User: The target is the regulatory protein RecX from Microbulbifer.

Target sequence: MFSSDDTAQALFGAALELLARREHSCHELRQKLSVRFPSADFEALFGRLHELNYQSDQRFAEVFARSRVQRGQGPLRIRRELQQRGIGSALAGSAIDQLEADWYQLAVETLQRKFRLPISDALPRDQQLKERARRQRYLAYRGFPADAIQYALEAELFS

Starting minibinder sequence: MSLEELKRLYDQLLRKRAEEVQKMGGAESKKAWKRFRSLTRSLKALIKAGKFDEAGRKIREAQQ

Co-folded model of the target and the binder:
């Protein structure tokens, strides 16, 4: 049975265990820790973590965005996933911009990994259009914007 | 001209067009890509016919 002070120390320790494994957003920490600590003072926790520089939404966003680009995700999906984890629009945009990613080339690589061969000219025209639409939907699902999708489709000329 | 040189010219054109179209509105962007696909079909036909110099001229004209 914990006193109020013991509960705050247990909460802080649990947060440090999570952060030792990887960066977390404040939203992620609240989500995970509220199961075990439903009445906890999370604002006090975040104040301590921020003062000690043990947690940063900015660091989380930067690490998260880098991990997702390596999985072949486009910037629209990375932004949505950051926002789902409590990262504001400006910070998500900054984290994505700092990647300095070539989204056009990433779309090409992502497309080639999924659809190893270009659309065959031997297919009937209606089937070629269906295959093009399938590729467009896949890249959109991966979070690439329309221009990167079209770039990737047209880059197949010399594939 | 070689196929490798032709690929380099095409990649430059495609990148330039993508960057230009990125600045357009959605309807204008769709029309621009439709026009580019028409160019790509013409280039593919020339390449299959072995007419690399003609394809290169077409790419250079489109860059203007």
């Amino acid at each position: 049975m914990f006193s109020s002070d013991d509960t705050a120390q247990a909460l802080f320790g649990a947060a440090l265990e999570l952060l030792a494994r990887r960066e977390h957003s404040c939203h992620e920490l609240r989500q995970k820790l509220s199961v075990r600590f439903p009445s906890a003072d999370f604002e006090a926790l975040f104040g301590r973590l921020h003062e000690l520089n043990y947690q940063s939404d900015q660091r989380f966003a930067e690490v998260f965005a880098r991990s997702r680009v390596q999985r072949g995700q486009g910037p629209l999906r990375i932004r949505r996933e950051l926002q789902q984890r409590g990262i504001g629009s400006a910070l998500a945009g900054s984290a994505i911009d700092q990647l300095e990613a070539d989204w056009y080339q990433l779309a090409v690589e992502t497309l080639q990994r999924k659809f190893r061969l270009p659309i065959s000219d031997a297919l009937p025209r209606d089937q070629q259009l269906k295959e093009r639409a399938r590729r467009q939907r896949y890249l959109a699902y991966r979070g690439f914007p329309a221009d990167a999708i079209q770039y990737a489709l047209e880059a197949e000329l010399f594939s | 001209m070689s196929l490798e040189e032709l690929k380099r010219l095409y990649d430059q054109l495609l990148r330039k067009r993508a960057e230009e179209v990125q600045k357009m509105g959605g309807a204008e962007s769709k029309k621009a890509w439709k026009r580019f696909r028409s160019l790509t079909r013409s280039l593919k036909a020339l390449i299959k016919a072995g007419k690399f110099d003609e394809a290169g001229r077409k790419i250079r004209e489109a860059q203007q």

Every structure here is modelled, and every verdict on binding rests on computed interface scores rather than experiments. What does the binder edit L3R do in the first round?

Reply: Predicted affinity is essentially unchanged, so the starting design remains the parent sequence, the best so far. Binder position 3, early in helix 1, touches the target's F158 as either leucine or arginine. The carbon stretch of arginine can probably stand in for leucine there.

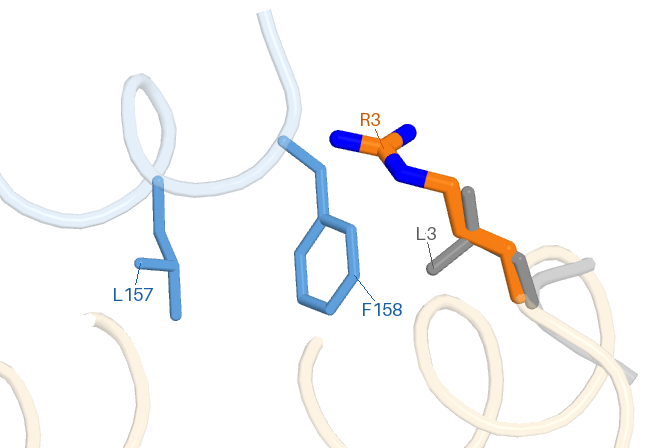
L3R near target L157 and F158, with the old side chain in gray, the new one in orange and target residues in blue. Dashes in these pictures mark polar contacts in a single prediction; a bond that most other predictions lack is treated as absent in the text.

User: What about K7T, Y10V and R15H together?

Reply: They are predicted to impair binding severely and are dropped. In the parent's helix 1, K7 touches target F158, Y10 lies against E154, L157 and F158, and R15 forms a salt bridge with D102 while contacting Y104 and Y151. All three replacements are shorter and may not reach those partners, but the variant has no reliable placement to inspect.

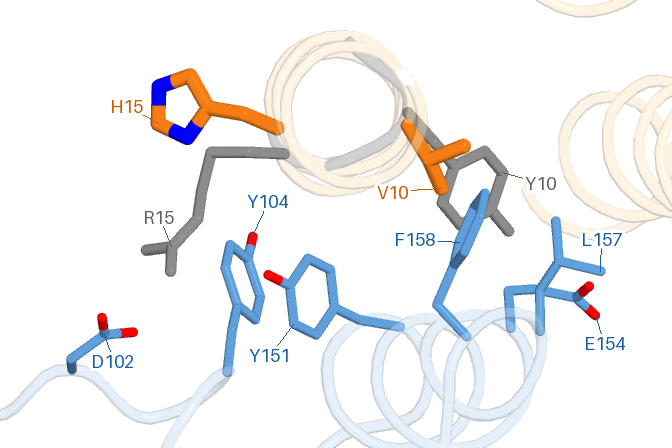
R15H and Y10V, overlaid on the parent's pose, near target D102, Y104, Y151, E154, L157 and F158.

User: And R15E on its own?

Reply: Predicted affinity is lower, so R15 stays. Glutamate loses the salt bridge to target D102 and the contact with Y104, and only grazes Y151. A few contacts appear elsewhere, while binder K48 loses its bridge to D121. Putting a negative charge where arginine paired with an aspartate is the likely cost.

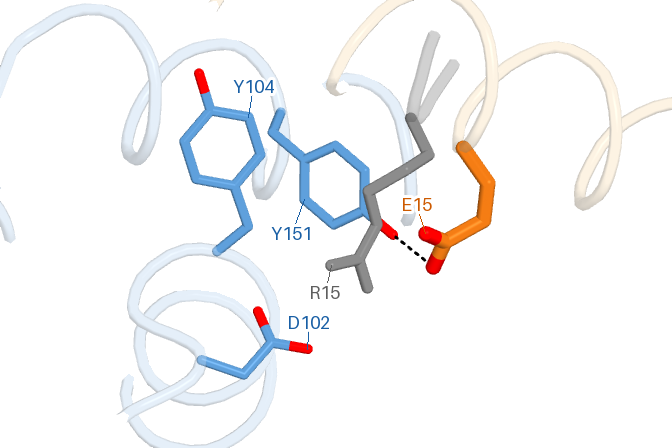
R15E with target D102, Y104 and Y151.

User: How do K7S, I47L and K48L fare?

Reply: This variant is far inferior by the score and is discarded. In the parent, K7 and helix 2's I47 both meet target F158, I47 also touches L157, and K48 pairs with D121. Leucine cannot make that salt bridge, but with three edits and no dependable docked model, the cause stays open.

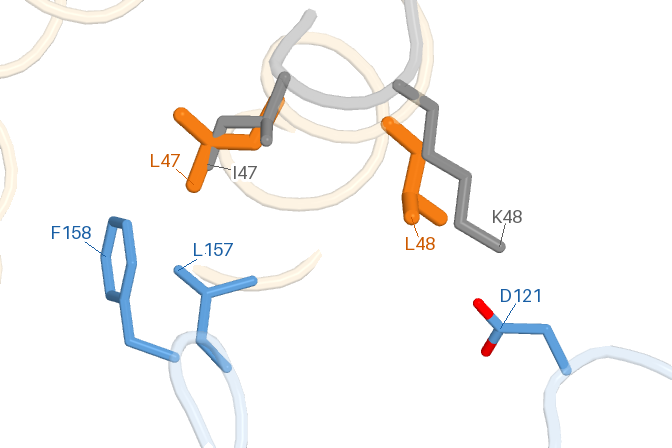
I47L and K48L, overlaid on the parent's pose, near target D121, L157 and F158.

User: What happens with D11F?

Reply: It is predicted to improve binding, and the variant becomes the parent sequence. D11, in helix 1, has no lasting contact with the target, whereas F11 rests against A155 and F158. Covering that nonpolar patch with a ring appears to outweigh two losses: binder R15's contact with Y151 and binder Q22's hydrogen bond to Y104.

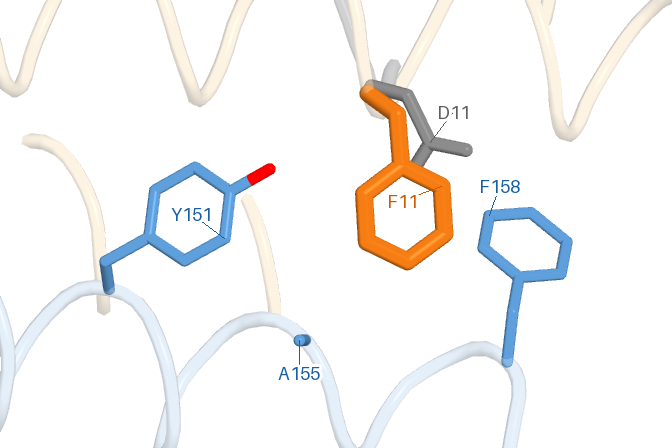
D11F with target Y151, A155 and F158.

User: What do Y10F, Q22R and L43M do on that background?

Reply: Predicted affinity is higher again, and all three are carried forward. F10 keeps tyrosine's contacts with target E154, L157 and F158 but gives up its hydrogen bond to the E154 backbone. R22 touches D147 as Q22 did, and M43, in helix 2, takes over the contact with L157. Arginine may suit the acidic D147, though no salt bridge appears. The contacts do not explain the gain, and no single edit can claim it.

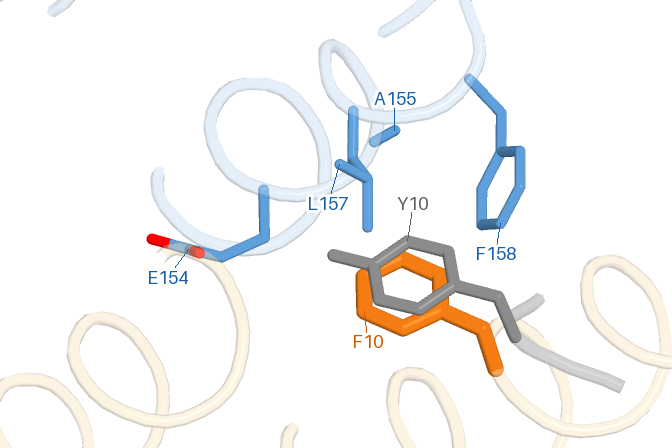
Y10F with target E154, A155, L157 and F158.

User: Next, R15I, F36L and I47L?

Reply: Predicted affinity is much lower, and the parent stands. The model cannot place this variant with confidence. Isoleucine cannot reproduce R15's bridge to target D102, F36L removes a ring lying against E154, and I47L reshapes a side chain touching L157 and F158. Any of these could contribute.

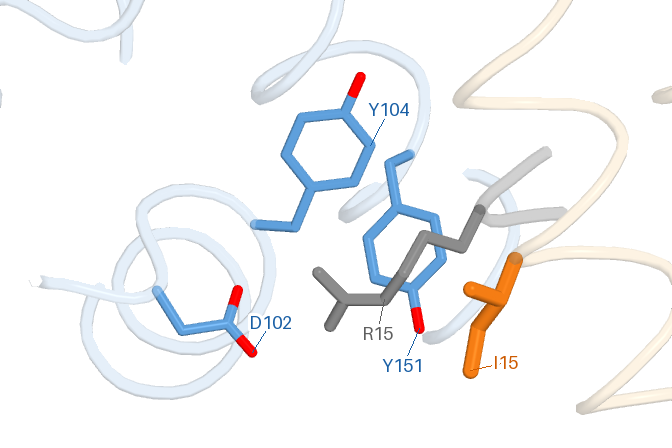
R15I with target D102, Y104 and Y151.

User: What about K7F?

Reply: The two are level by the score, so K7 stays. Either side chain touches target F158. Binder T40 gains a contact with F158 and K44 a hydrogen bond to the L157 backbone, but F10 and M43 lose contact with L157. The extra ring seems to redistribute contacts without a net benefit.

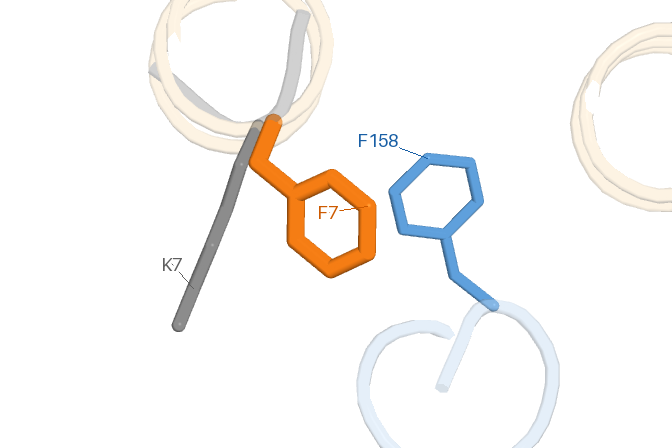
K7F with target F158.

User: And F11R, L14I and T40A?

Reply: The combination is predicted to impair binding greatly and is rejected. R11 still reaches target A155 but not F158. In the middle of helix 1, L14 touches Y151, E154 and A155, while I14 keeps only Y151. In helix 2, A40 lacks the hydroxyl that lets T40 hydrogen-bond to E154, and it loses L157. The damage plausibly comes from thinning several neighboring contacts at once.

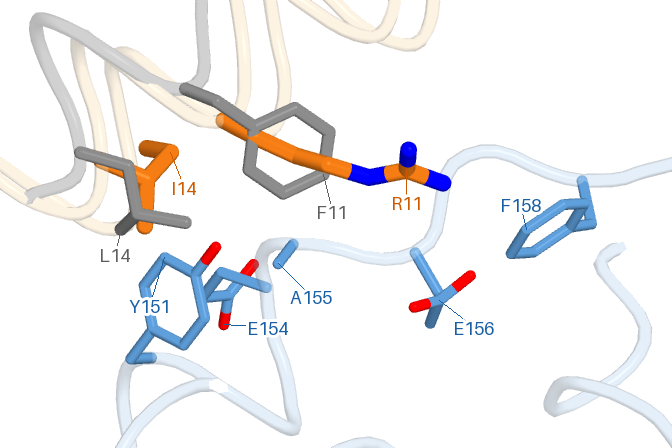
L14I and F11R with target Y151, E154, A155 and F158.

User: How about L14Y, R15E and I47T?

Reply: The result is far inferior by the score and is not kept. No trustworthy complex emerges. R15E, which removes the partner of target D102, is already unfavorable alone. Tyrosine may also crowd L14's place among Y151, E154 and A155, and threonine offers L157 and F158 less nonpolar surface than I47.

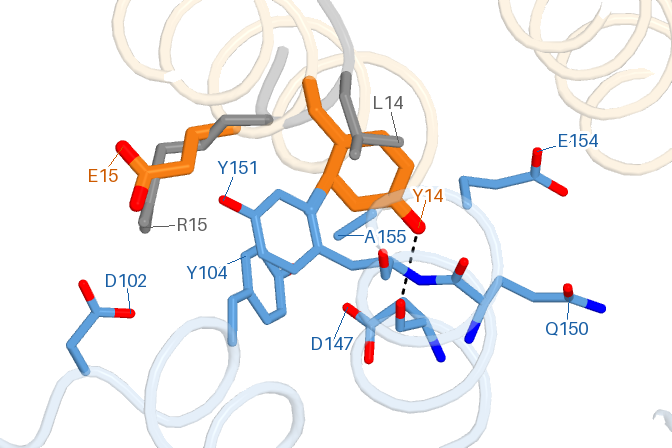
L14Y and R15E with target D102, Y104, Y151, E154 and A155.

User: What follows from F11I, A18G and E19K?

Reply: Predicted affinity is far lower, so the parent is retained. The binder shifts on the target, and I11 meets Y104 and Y151 instead of A155 and F158. Binder A18 and E19 both touch Y104 in the parent, but G18 only brushes D147 and K19 has no consistent partner. Losing the ring and putting flexible glycine in a helix could both unsettle the fit.

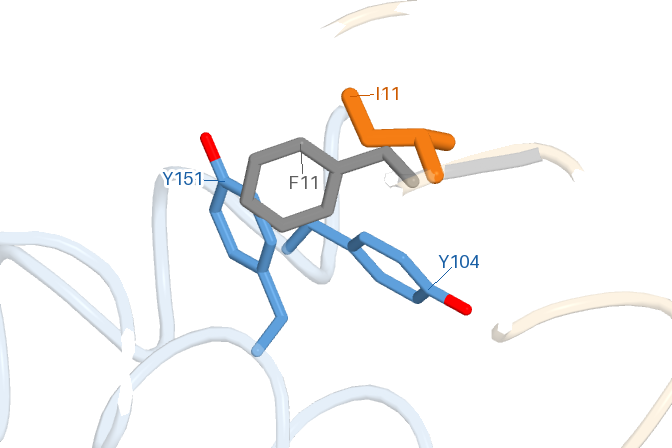
F11I with target Y104 and Y151, with the parent binder overlaid on the new pose.

User: What about L6I, F36Y and R37W?

Reply: These are predicted to impair binding and are set aside. Position 6 only skims target F158 either way, and Y36 makes slight contact with Q150 and E154 where F36 rested on E154. W37 removes a positive charge near R132 and spreads over R132, L153, E154 and L157. However, binder F10 loses E154 and L157, and K7 loses F158, so the new bulk in helix 2 may come at helix 1's expense.

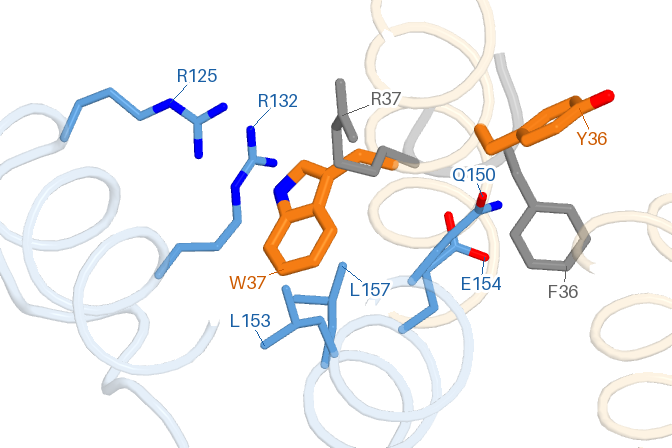
R37W and F36Y with target R132, Q150, L153, E154 and L157.

User: What does L14I do alone?

Reply: Even alone, it is predicted to impair binding severely, so L14 stays. Isoleucine keeps target Y151 and E154 but loses A155, a small change that hardly explains so large an effect. It branches closer to the backbone than leucine and favors helices less, so the site may demand a precise shape. This edit could account for much of the loss seen with F11R and T40A.

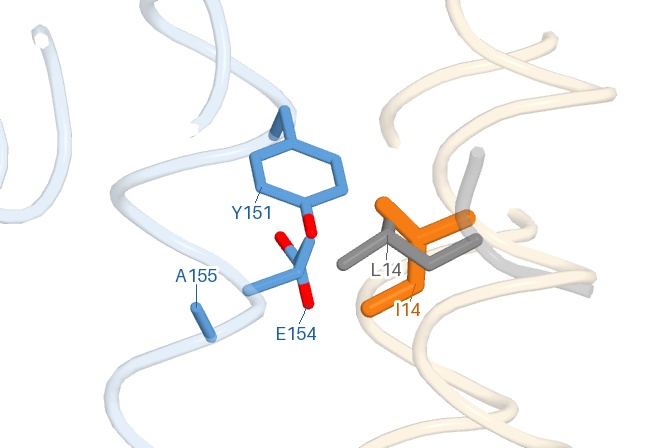
L14I with target Y151, E154 and A155.

User: And the charge reversal K44E?

Reply: Predicted affinity holds about steady, and the parent keeps K44. In helix 2, that lysine forms a salt bridge with target D121 and touches L157. Glutamate retains the L157 contact but puts a negative charge near D121. The bridge therefore seems dispensable, perhaps because binder K48 also pairs with D121.

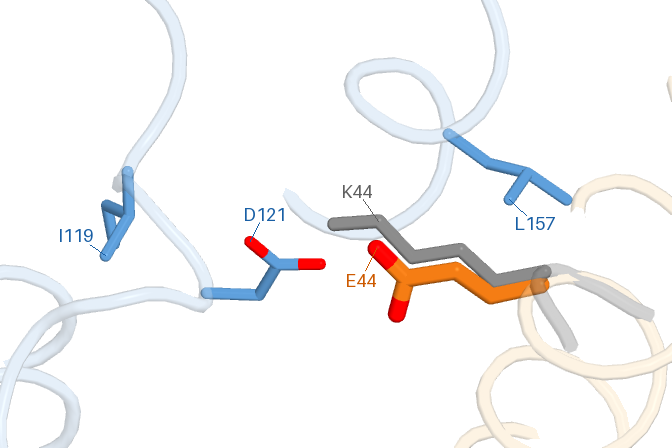
K44E with target I119, D121 and L157.

User: How do L14F, R15E and Q64L turn out?

Reply: They leave predicted affinity much lower and are not adopted. F14 contacts target Y104, D147, Q150 and Y151, abandoning E154 and A155, while binder F11 moves from A155 and F158 to Y104 and Y151. E15 loses the D102 bridge, and terminal position 64 stays clear of the target. The larger ring may push helix 1 out of place, though its effect cannot be separated from that of R15E.

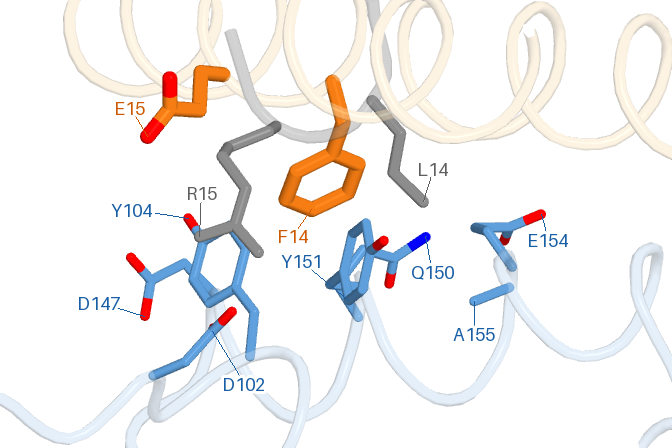
L14F and R15E with target D102, Y104, D147, Q150, Y151, E154 and A155.

User: What about R37H?

Reply: It is neither superior nor inferior by the score, so R37 remains. Histidine still touches target R132, eases the pairing of two positive charges and adds a hydrogen bond to E154. That chemistry looks favorable, and the contacts do not explain why no gain follows.

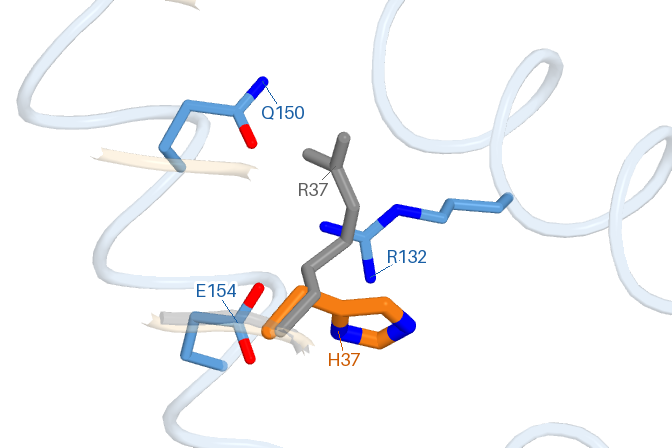
R37H with target R132, Q150 and E154.

User: And S29A?

Reply: No real change in binding is predicted, and the parent stays. Position 29, in helix 2, makes no sustained contact with the target as serine or alanine, so the hydroxyl probably adds little to the interface.

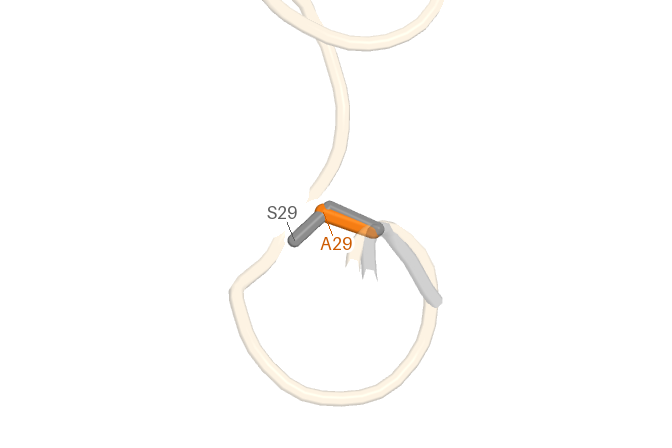
S29A, with no target residue close enough to be drawn.

User: What do L14A, E19K and R37L do?

Reply: By the score they are far inferior, and they are discarded. The binder's position on the target becomes uncertain. Alanine removes most of the side chain that meets Y151, E154 and A155, while the other edits alter contacts with Y104 and R132. Position 14's sensitivity makes L14A a reasonable suspect, but it is not isolated here.

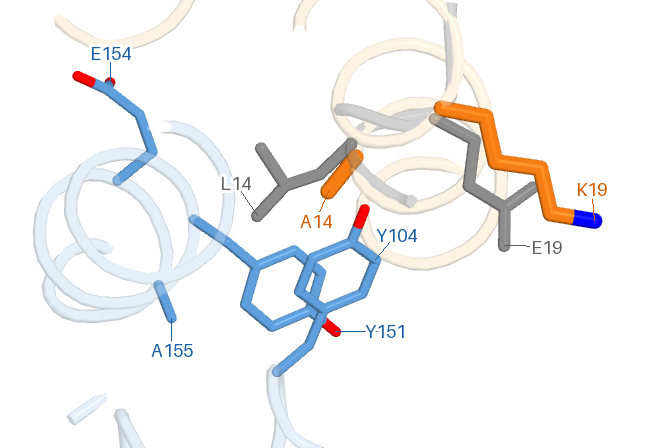
L14A and E19K, overlaid on the parent's pose, near target Y104, Y151, E154 and A155.

User: What about L3D?

Reply: Predicted affinity is about the same, so L3 is kept. The parent's leucine only grazes target F158, and aspartate loses even that. Binder R37 gains a salt bridge with E154, while F10 and L14 shed some contacts. Together with L3R, this suggests that position 3 is peripheral and tolerates either charge.

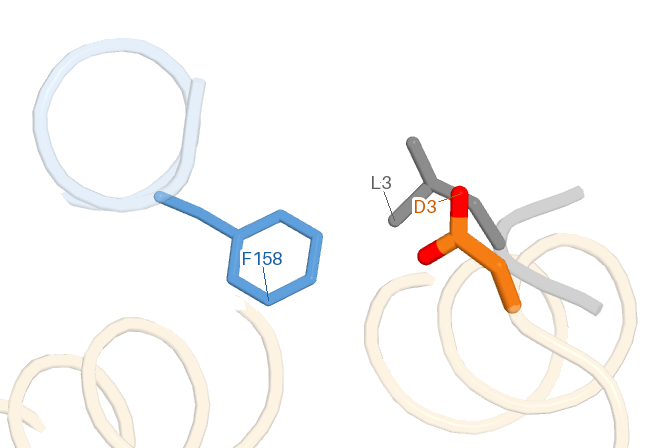
L3D with target F158.

User: Which design is best overall, and what does this target want?

Reply: The best carries Y10F, D11F, Q22R and L43M, and its predicted affinity is far higher than the starting design's, with a confidently modelled interface.

Final sequence: MSLEELKRLFFQLLRKRAEEVRKMGGAESKKAWKRFRSLTRSMKALIKAGKFDEAGRKIREAQQ

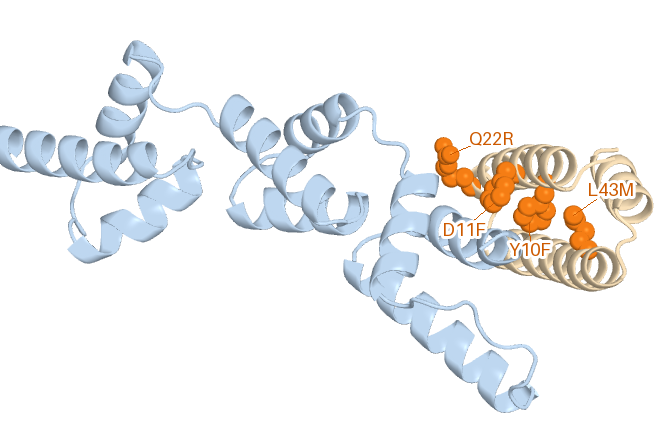
The whole final complex, with the target in pale blue, the binder in pale orange and side chains that differ from the start as orange spheres.

The predictions favor nonpolar coverage of the target helix bearing Y151, E154, A155, L157 and F158. The best-supported choices are phenylalanine at binder position 11, against A155 and F158, leucine at 14, and arginine at 15, paired with D102. F10, M43 and I47 cover L157, T40 hydrogen-bonds to E154, W33 and F36 lie against it, and R22 meets D147, although their individual contributions are not isolated.

The predictions argue against glutamate at 15 and even the conservative isoleucine at 14. Every variant that replaces L14, F11 or I47 fares much worse, though most carry other edits too. Binder positions 3, 7, 29, 37 and 44 tolerate the single edits tried without a predicted gain, so an added ring or hydrogen bond is not enough in itself. The clearest computed benefit comes from turning an unengaged acidic residue into an aromatic one that reaches the target's nonpolar surface.